# Fitting a minibinder to a Pseudogymnoascus ASCH domain protein

The starting design is a helical, 79-residue minibinder that lays its second and third helices across strands and loops of an ASCH domain-containing protein from Pseudogymnoascus.

Target: MLIHIRTVYLNMIRNGSKPVEGRMNEPKYAAIVAGQKITFYDGDDSDEEGDGNADSKINLGNTLEAEVVEVRRFKGFKEMLQAYGVQAFLPDFNGSLDEAVEVYRGFEGYREGEEEFGACAIKLMVL

Starting binder: MSMEERFKRLLERVSSFDLDKPDEHEDELNAIEDKLESEEDKRLLHAAIGLAYRAHKRGYSEEEVEEAAEEALEEIRSQ

The predicted pose of the binder on its target:
């Protein structure tokens, strides 16, 4: 399964500081199960090393292979963030829980998506 | 088809998307991956995604794309 992610978060998953990915639980993420493989790819405006391959190795720095260790579903982002702790999703975040909830609701479509679908937490093992 | 021709077709397909709007074609990339039966073809797709986005971000010429494509193919052949 291919999932687009911003370069900053891809790097946090790669380095192990972000063990859990949080999403609104729309139908495609609602189908995710433990043991499933995910390929994350970035497509944002990262600088040249966001592509990650100084040696021109094509699948380095632009993609990350992971396996789903656990997936849990929640009524909303607050419950999701409480279950694993905010830093499992947002390693550098140092604000309140309610501020972290607003980070998620600030993503395009996520406020409405939380209301419609709820949230999911996808715990990852980098391969 | 040769592995080279399969890769070039995947690269053309990925490069045809609006690469400034990655969320708009994620579902289509998954539809392409789901139709691929071999692990080799899935690796060709993942390499094509990486090359297409890098070429887009860095403004590769056609020659630079061809050179990067040959490097990607050699990498996959060696695995």
């Amino acid at each position: 399964m291919l999932i687009h992610i911003r370069t900053v978060y891809l790097n946090m998953i790669r380095n192990g500081s972000k063990p859990v990915e949080g999403r609104m639980n729309e139908p495609k993420y609602a189908a995710i199960v433990a043991g499933q493989k995910i390929t994350f790819y970035d497509g944002d405006d990262s600088d040249e090393e966001g592509d990650g391959n100084a040696d021109s190795k094509i699948n380095l720095g632009n993609t990350l292979e992971a396996e789903v260790v656990e997936v849990r579903r929640f009524k909303g982002f607050k419950e999701m963030l409480q279950a694993y702790g905010v830093q499992a999703f947002l390693p550098d975040f140092n604000g309140s829980l309610d501020e972290a909830v607003e980070v998620y609701r600030g993503f395009e479509g996520y406020r409405e998506g939380e209301e419609e679908f709820g949230a999911c937490a996808i715990k990852l093992m980098v391969l | 088809m040769s592995m080279e021709e399969r890769f070039k077709r995947l690269l053309e397909r990925v490069s045809s998307f609006d690469l400034d709007k990655p969320d708009e074609h994620e579902d289509e990339l998954n539809a392409i991956e789901d139709k691929l039966e071999s692990e080799e073809d899935k690796r060709l797709l993942h390499a094509a995604i990486g090359l297409a986005y890098r070429a887009h971000k860095r403004g590769y010429s056609e020659e630079e794309v061809e050179e990067a494509a040959e490097e990607a193919l050699e990498e996959i052949r060696s695995q």

Helix 2 follows the target's first strand, hydrogen-bonding to its backbone through binder E26, N30 and E33. Binder L29, I49 and Y53 gather around target Y41.

All structures and binding changes here are computed predictions, not laboratory measurements. Each variant mutates the current lead, the best binder so far.

## 1. E26M/E75Q

Binder E26 hydrogen-bonds to the backbone of target H4 and pairs with target K28; binder E75 grazes target K57. Is predicted binding preserved, improved, or reduced following E26M/E75Q?

Result: Reduced. M26 lies against target L2, I3, H4, K28 and Y41, and binder Q75 meets target L60. The added packing probably cannot replace glutamate's charge and hydrogen bond.

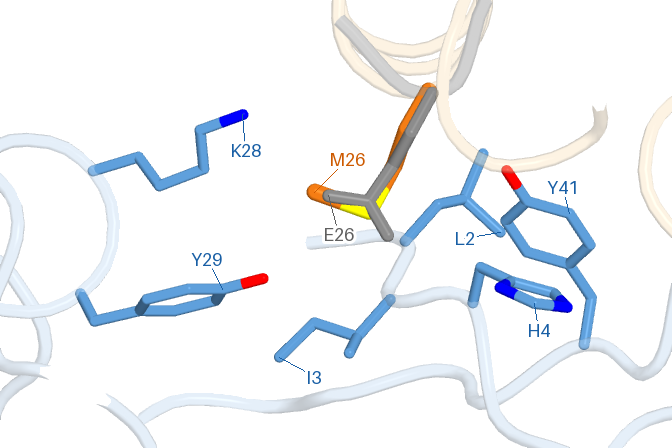
E26M near target H4, K28 and Y41, with the old side chain gray, the new one orange and target residues blue. Dashes in these pictures mark polar contacts in a single prediction; some don't hold up in repeat predictions, and the text doesn't count them.

## 2. P22L/N30H

Binder P22 rests on target H4 and G43, while binder N30 hydrogen-bonds to the backbone of target L2. Would P22L/N30H help or hurt the predicted interaction?

Result: Hurt, badly. No reliable bound arrangement emerges. Either larger side chain might crowd the target's first strand.

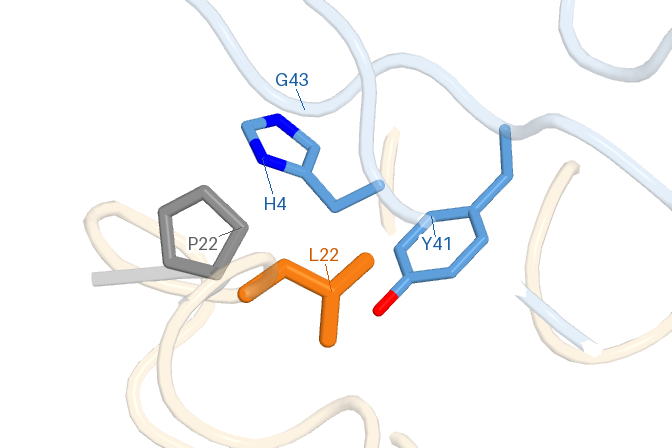
P22L laid onto the earlier design's pose, near target H4, Y41 and G43.

## 3. P22V/A47P

Binder P22 touches target H4 and G43; binder A47 has no lasting target contact. Does P22V/A47P leave predicted binding unchanged?

Result: Yes, essentially, and the starting design stays the lead. V22 keeps proline's partners, suggesting that another compact side chain fits. P47 brushes target L60, and new packing on target K57, I58 and L60 may offset contacts lost at target H4 and Y41.

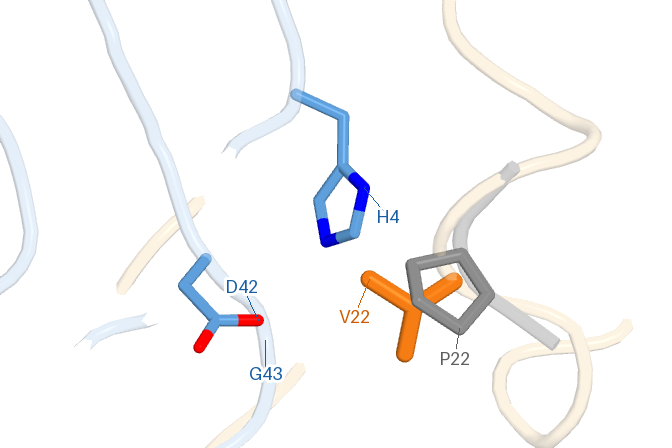
P22V beside target H4, D42 and G43.

## 4. E26R/L29I/R58N

Binder E26 pairs with target K28, binder L29 leans on target Y41, and binder R58 skims target E49. Is predicted binding preserved, improved, or reduced following E26R/L29I/R58N?

Result: Greatly reduced, with no dependable placement of the binder. Repulsion between arginine and target K28 is a plausible cause, though the other mutations may contribute.

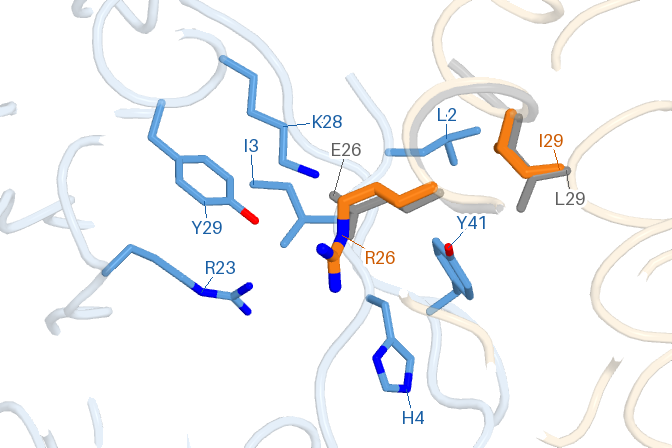
E26R/L29I laid onto the earlier design's pose, near target H4, K28 and Y41.

## 5. L45F/K57R/E75L/I76V

In the binder, L45 grazes target L2, K57 hydrogen-bonds to target S46, E75 brushes the target's own K57, and I76 has no steady partner. Would L45F/K57R/E75L/I76V help or hurt the modelled interaction?

Result: Help, and this variant becomes the current lead. F45 settles against target L2, and binder L75 against target L60. R57 lies along target D44 and D45, hydrogen-bonding to the former's backbone. Covering the target's leucines with nonpolar side chains probably helps, but no single mutation can be credited.

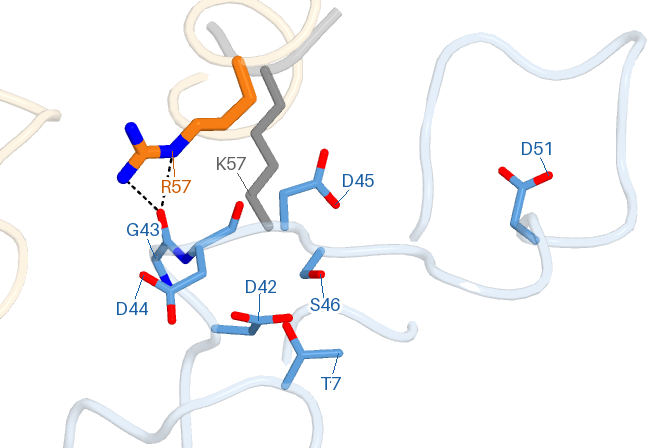
Binder K57R beside target D44, D45 and S46.

## 6. F17L/Y53F/R54H

In the binder, F17 has no steady target contact, Y53 covers target Y41 and G43, and R54 forms salt bridges with target D45 and D51. Does F17L/Y53F/R54H leave predicted binding unchanged?

Result: No, it goes up, and these mutations carry forward. F53 keeps the same packing without a hydroxyl, while H54 loses the salt bridges and only skims target N62. Binder E26 gains a backbone hydrogen bond to target Y41, but the contacts do not clearly explain the gain.

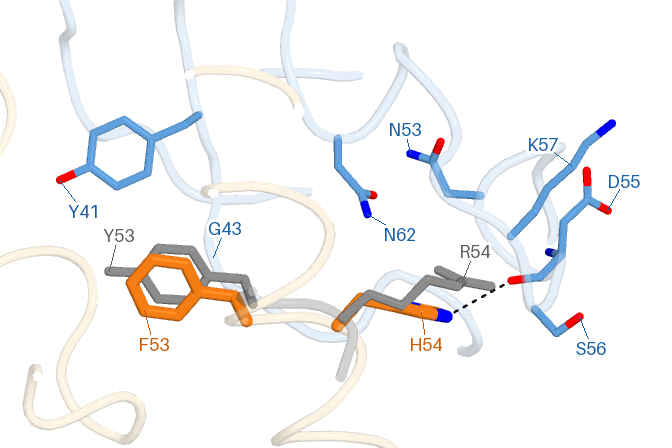
R54H/Y53F with target Y41, G43 and N62.

## 7. H25V/Q79M

Binder H25 just reaches target Y41, and the binder's terminal Q79 has no regular partner. Is computed binding preserved, improved, or reduced following H25V/Q79M?

Result: Preserved, so the current lead stands. V25 and M79 are as peripheral as the residues they replace, which probably explains the indifference.

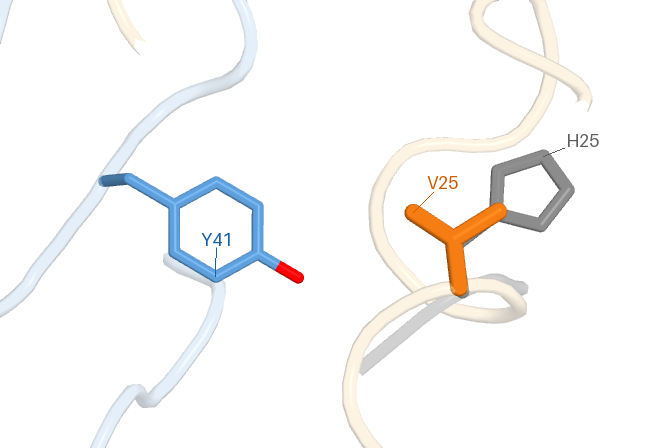
H25V beside target Y41.

## 8. F53Y/H54R/R57K

In the binder, F53 covers target Y41 and G43, H54 skims target N62, and R57 rests on target D44. Would restoring the starting residues with F53Y/H54R/R57K help or hurt the predicted interaction?

Result: Neither, really, and the reversions are not kept. Y53 packs as phenylalanine does, while binder R54 and K57 form salt bridges with target D45 and D44, respectively. Both combinations seem to suit this acidic loop.

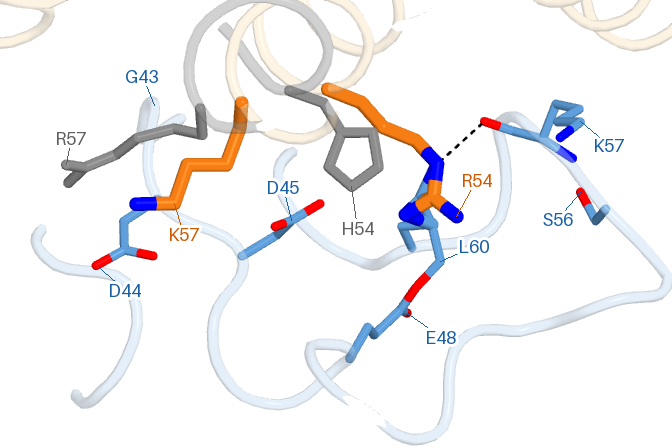
Binder H54R/R57K with target D44, D45 and K57.

## 9. K8E/H25D

Binder K8, in helix 1, makes no persistent target contact; binder H25 lightly touches target Y41. Does K8E/H25D leave predicted binding unchanged?

Result: No, it goes up, giving a new current lead. Neither new residue adds a contact. Elsewhere, binder D23 and G50 regain hydrogen bonds to target H4 and N62, and binder E26 packs against target Y41. The effect may be indirect, through charge or the seating of helix 2.

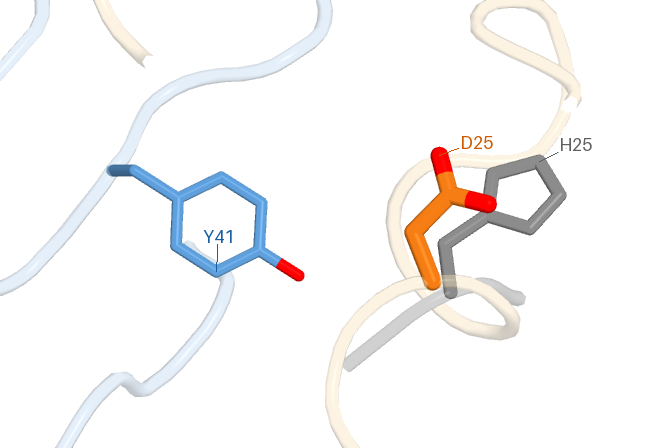
H25D beside target Y41.

## 10. G50D/L75I

The backbone of binder G50 hydrogen-bonds to target N62, and binder L75 covers target I58 and L60. Is predicted binding preserved, improved, or reduced following G50D/L75I?

Result: Reduced. D50 presses on target L60 and N62 and bonds to the backbone of target T63. I75 keeps only target L60. A carboxylate may be costly where glycine allows close approach, and thinner nonpolar packing may add to the loss.

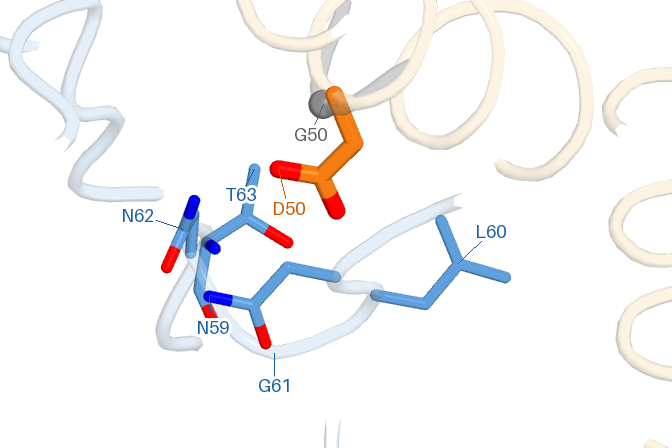
G50D near target L60, N62 and T63.

## 11. F45V/I49F/R57M/E67Y

Binder F45 and I49 share target L2, with I49 also meeting target Y41. Binder R57 pairs with target D44, and binder E67 grazes target K57. Would F45V/I49F/R57M/E67Y help or hurt the modelled interaction?

Result: Hurt, severely. The binder's position becomes uncertain. Reshaping the nonpolar patch while removing a salt bridge probably disturbs too much at once.

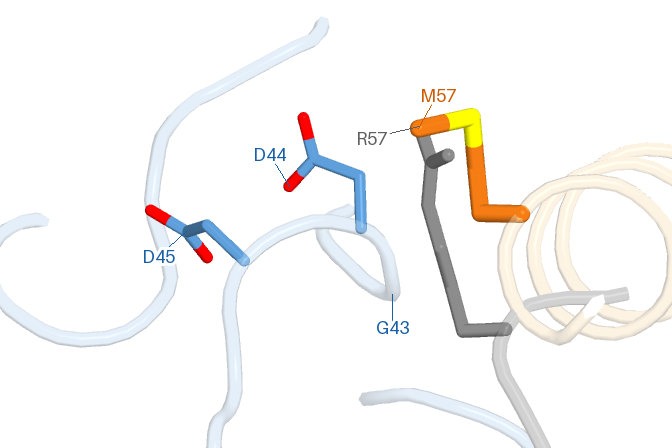
R57M with target G43, D44 and D45.

## 12. A68P/A72D

In binder helix 4, A68 sits against target K57, and A72 just reaches target I58. Does A68P/A72D leave predicted binding unchanged?

Result: No, it drops sharply. P68 loses the contact, D72 puts a charge against nonpolar target I58, and binder R57 loses its salt bridge. Proline may also distort the helix, since it lacks a backbone amide hydrogen.

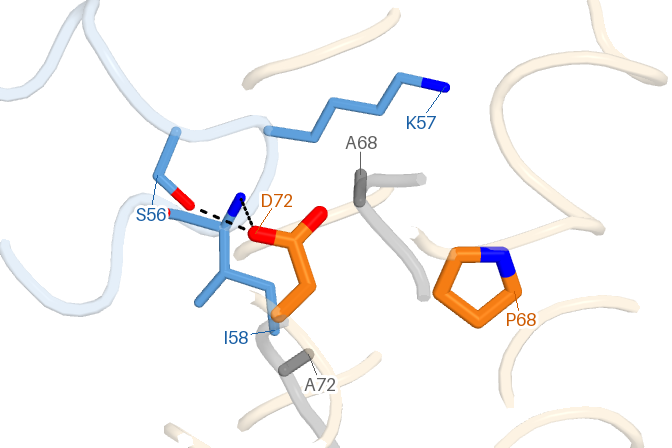
A72D/A68P near target S56, K57 and I58.

## 13. E33D/L75Q

Binder E33 hydrogen-bonds to the backbone of target M1; binder L75 lies on target I58 and L60. Is computed binding preserved, improved, or reduced following E33D/L75Q?

Result: Reduced. D33 still touches target L2 but loses the hydrogen bond, probably because it is too short. Polar Q75 keeps only target L60 and seems a poorer match for that nonpolar surface.

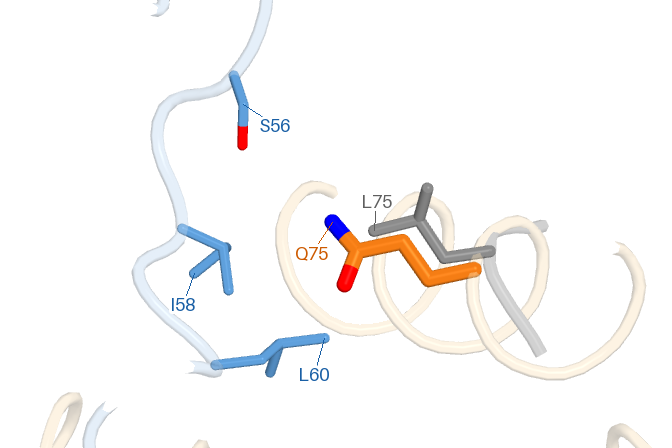
L75Q beside target S56, I58 and L60.

## 14. D23E/E33K/E66K

Binder D23 and E33 hydrogen-bond to target H4 and M1, respectively; binder E66 has no stable target contact. Would D23E/E33K/E66K help or hurt the predicted interaction?

Result: Hurt, greatly. E23 and K33 still touch target H4 and L2, but both hydrogen bonds disappear. Lysine cannot accept a backbone hydrogen bond and may be repelled by the target's amino terminus.

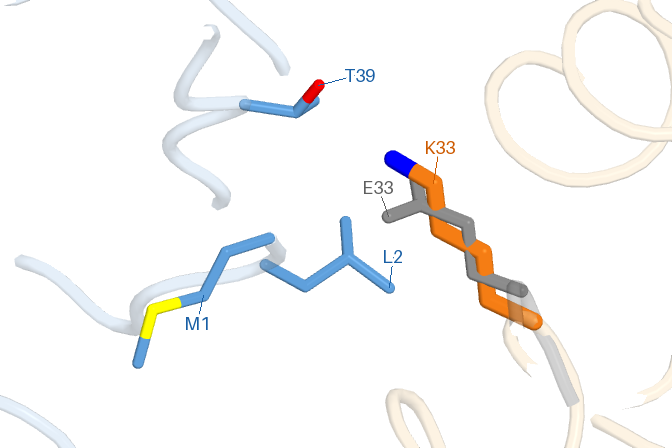
E33K near target M1, L2 and T39.

## 15. E26I/N30M/Y60M/L75F

Binder E26, N30 and Y60 hydrogen-bond to the backbone at target H4, L2 and K57, respectively. Binder L75 covers target I58 and L60. Does E26I/N30M/Y60M/L75F leave predicted binding unchanged?

Result: No, it falls steeply, and no trustworthy complex emerges. Isoleucine and methionine cannot reproduce those polar bonds, which likely hold the binder in register.

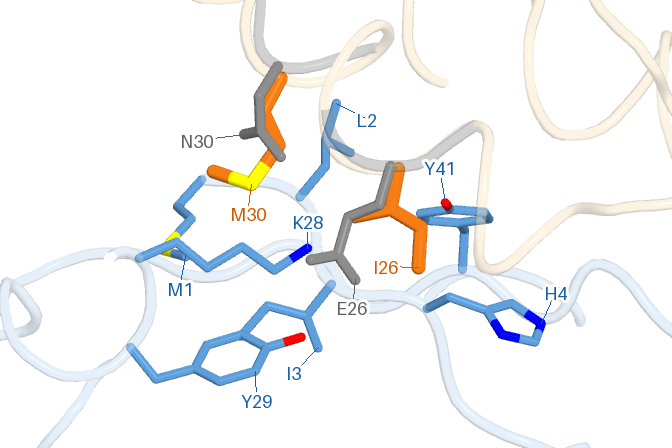
E26I/N30M laid onto the earlier design's pose, near target L2, H4 and K28.

## 16. G50E/F53L/R57G/Y60M

In the binder, G50 bonds to target N62, F53 covers target Y41 and G43, R57 pairs with target D44, and Y60 holds target K57. Is predicted binding preserved, improved, or reduced following G50E/F53L/R57G/Y60M?

Result: Greatly reduced. E50 hydrogen-bonds to target G61, N62 and T63, but binder L53 loses target Y41, and binder G57 and M60 disengage. The new bonds apparently cannot make up for these losses.

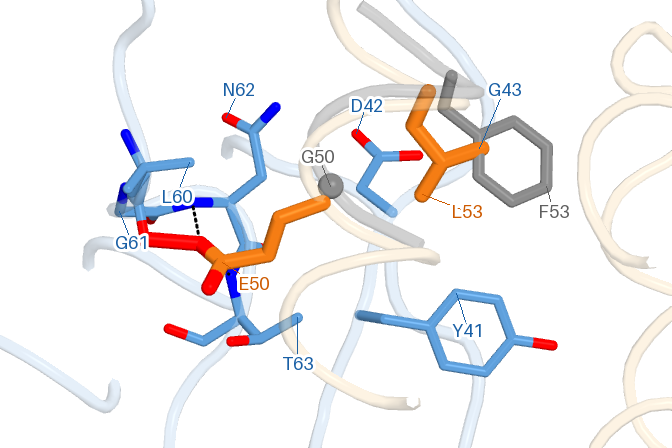
G50E/F53L with target Y41, G43, N62 and T63.

## 17. P22Q/R57N

Binder P22 nestles against target H4 and G43, while binder R57 engages target G43, D44 and D45. Would P22Q/R57N help or hurt the modelled interaction?

Result: Hurt, badly. Both new residues hydrogen-bond to the backbone of target G43, and Q22 also bonds to target H4. However, the salt bridge to target D44 goes, and binder E26 parts from target Y41. Lost charge pairing and a disturbed helix 2 may both matter.

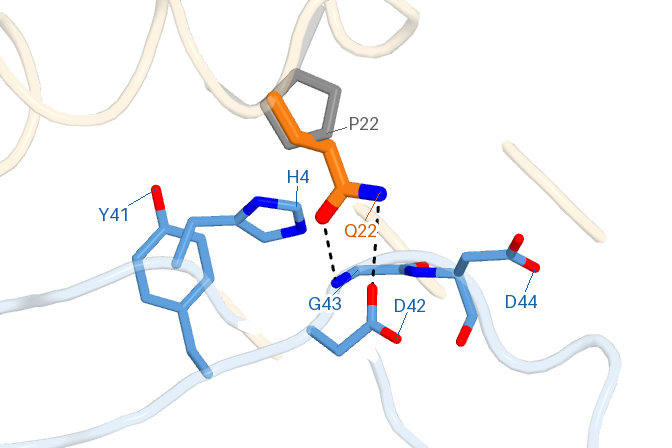
P22Q near target H4, Y41 and G43.

## 18. E33Q/F45W

Binder E33 bonds to the backbone of target M1, and binder F45 rests on target L2. Does E33Q/F45W leave predicted binding unchanged?

Result: No, it goes far down. Q33 touches target L2 but loses the hydrogen bond, and W45 scarcely reaches that leucine. Position 33 may need charge as well as length, and tryptophan may be too bulky to seat well.

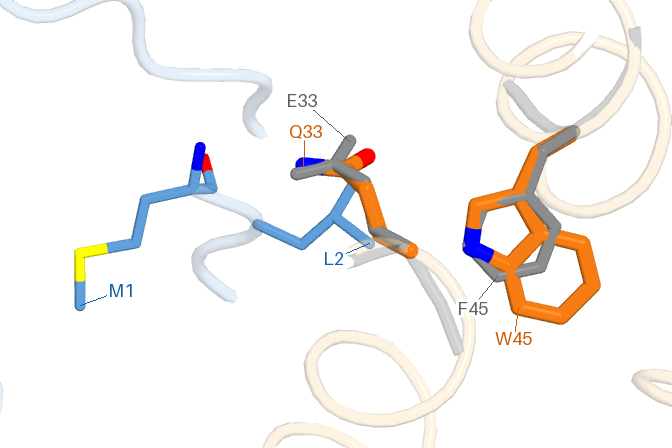
E33Q/F45W beside target M1 and L2.

## The final design and what the target wants

Variant 9 is the best overall, with predicted binding far better than the start. It carries K8E/F17L/H25D/L45F/Y53F/R54H/K57R/E75L/I76V, accumulated from variants 5, 6 and 9.

Final binder: MSMEERFERLLERVSSLDLDKPDEDEDELNAIEDKLESEEDKRLFHAAIGLAFHAHRRGYSEEEVEEAAEEALELVRSQ

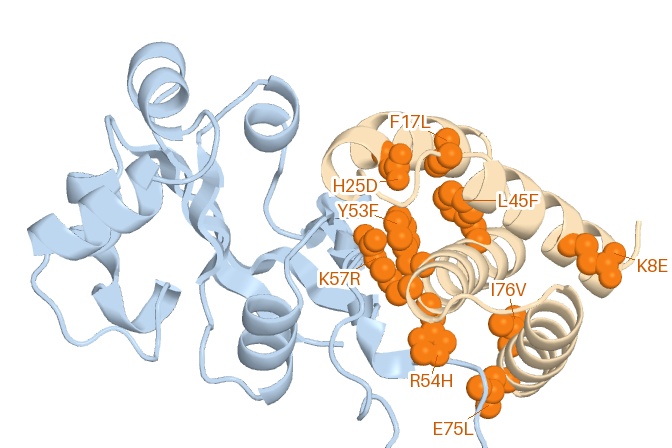
The final complex, with the target pale blue, the binder pale orange and side chains that differ from the start as orange spheres.

Because mutations come in groups, preferences at single positions are inferences. Along the target's first strand, the predictions favor polar side chains that reach its backbone: binder E26, N30 and E33. Binder E26 and D27 also pair with target K28, and binder position 22 suits compact proline or valine.

Over target L2 and Y41, they favor fitted nonpolar packing from binder L29, F45 and I49, plus phenylalanine or tyrosine at 53. Arginine or lysine at binder 57 complements target D44, while 54 accommodates histidine or arginine. Binder G50 and A68 are best left small, and binder L75 suits target I58 and L60.

The predictions argue against replacing the binder's glutamates at 26 and 33, removing the positive charge at 57, putting an acid at 50, enlarging 45 to tryptophan, or placing proline and aspartate at 68 and 72. Extra contacts do not appear to compensate for losing well-matched ones.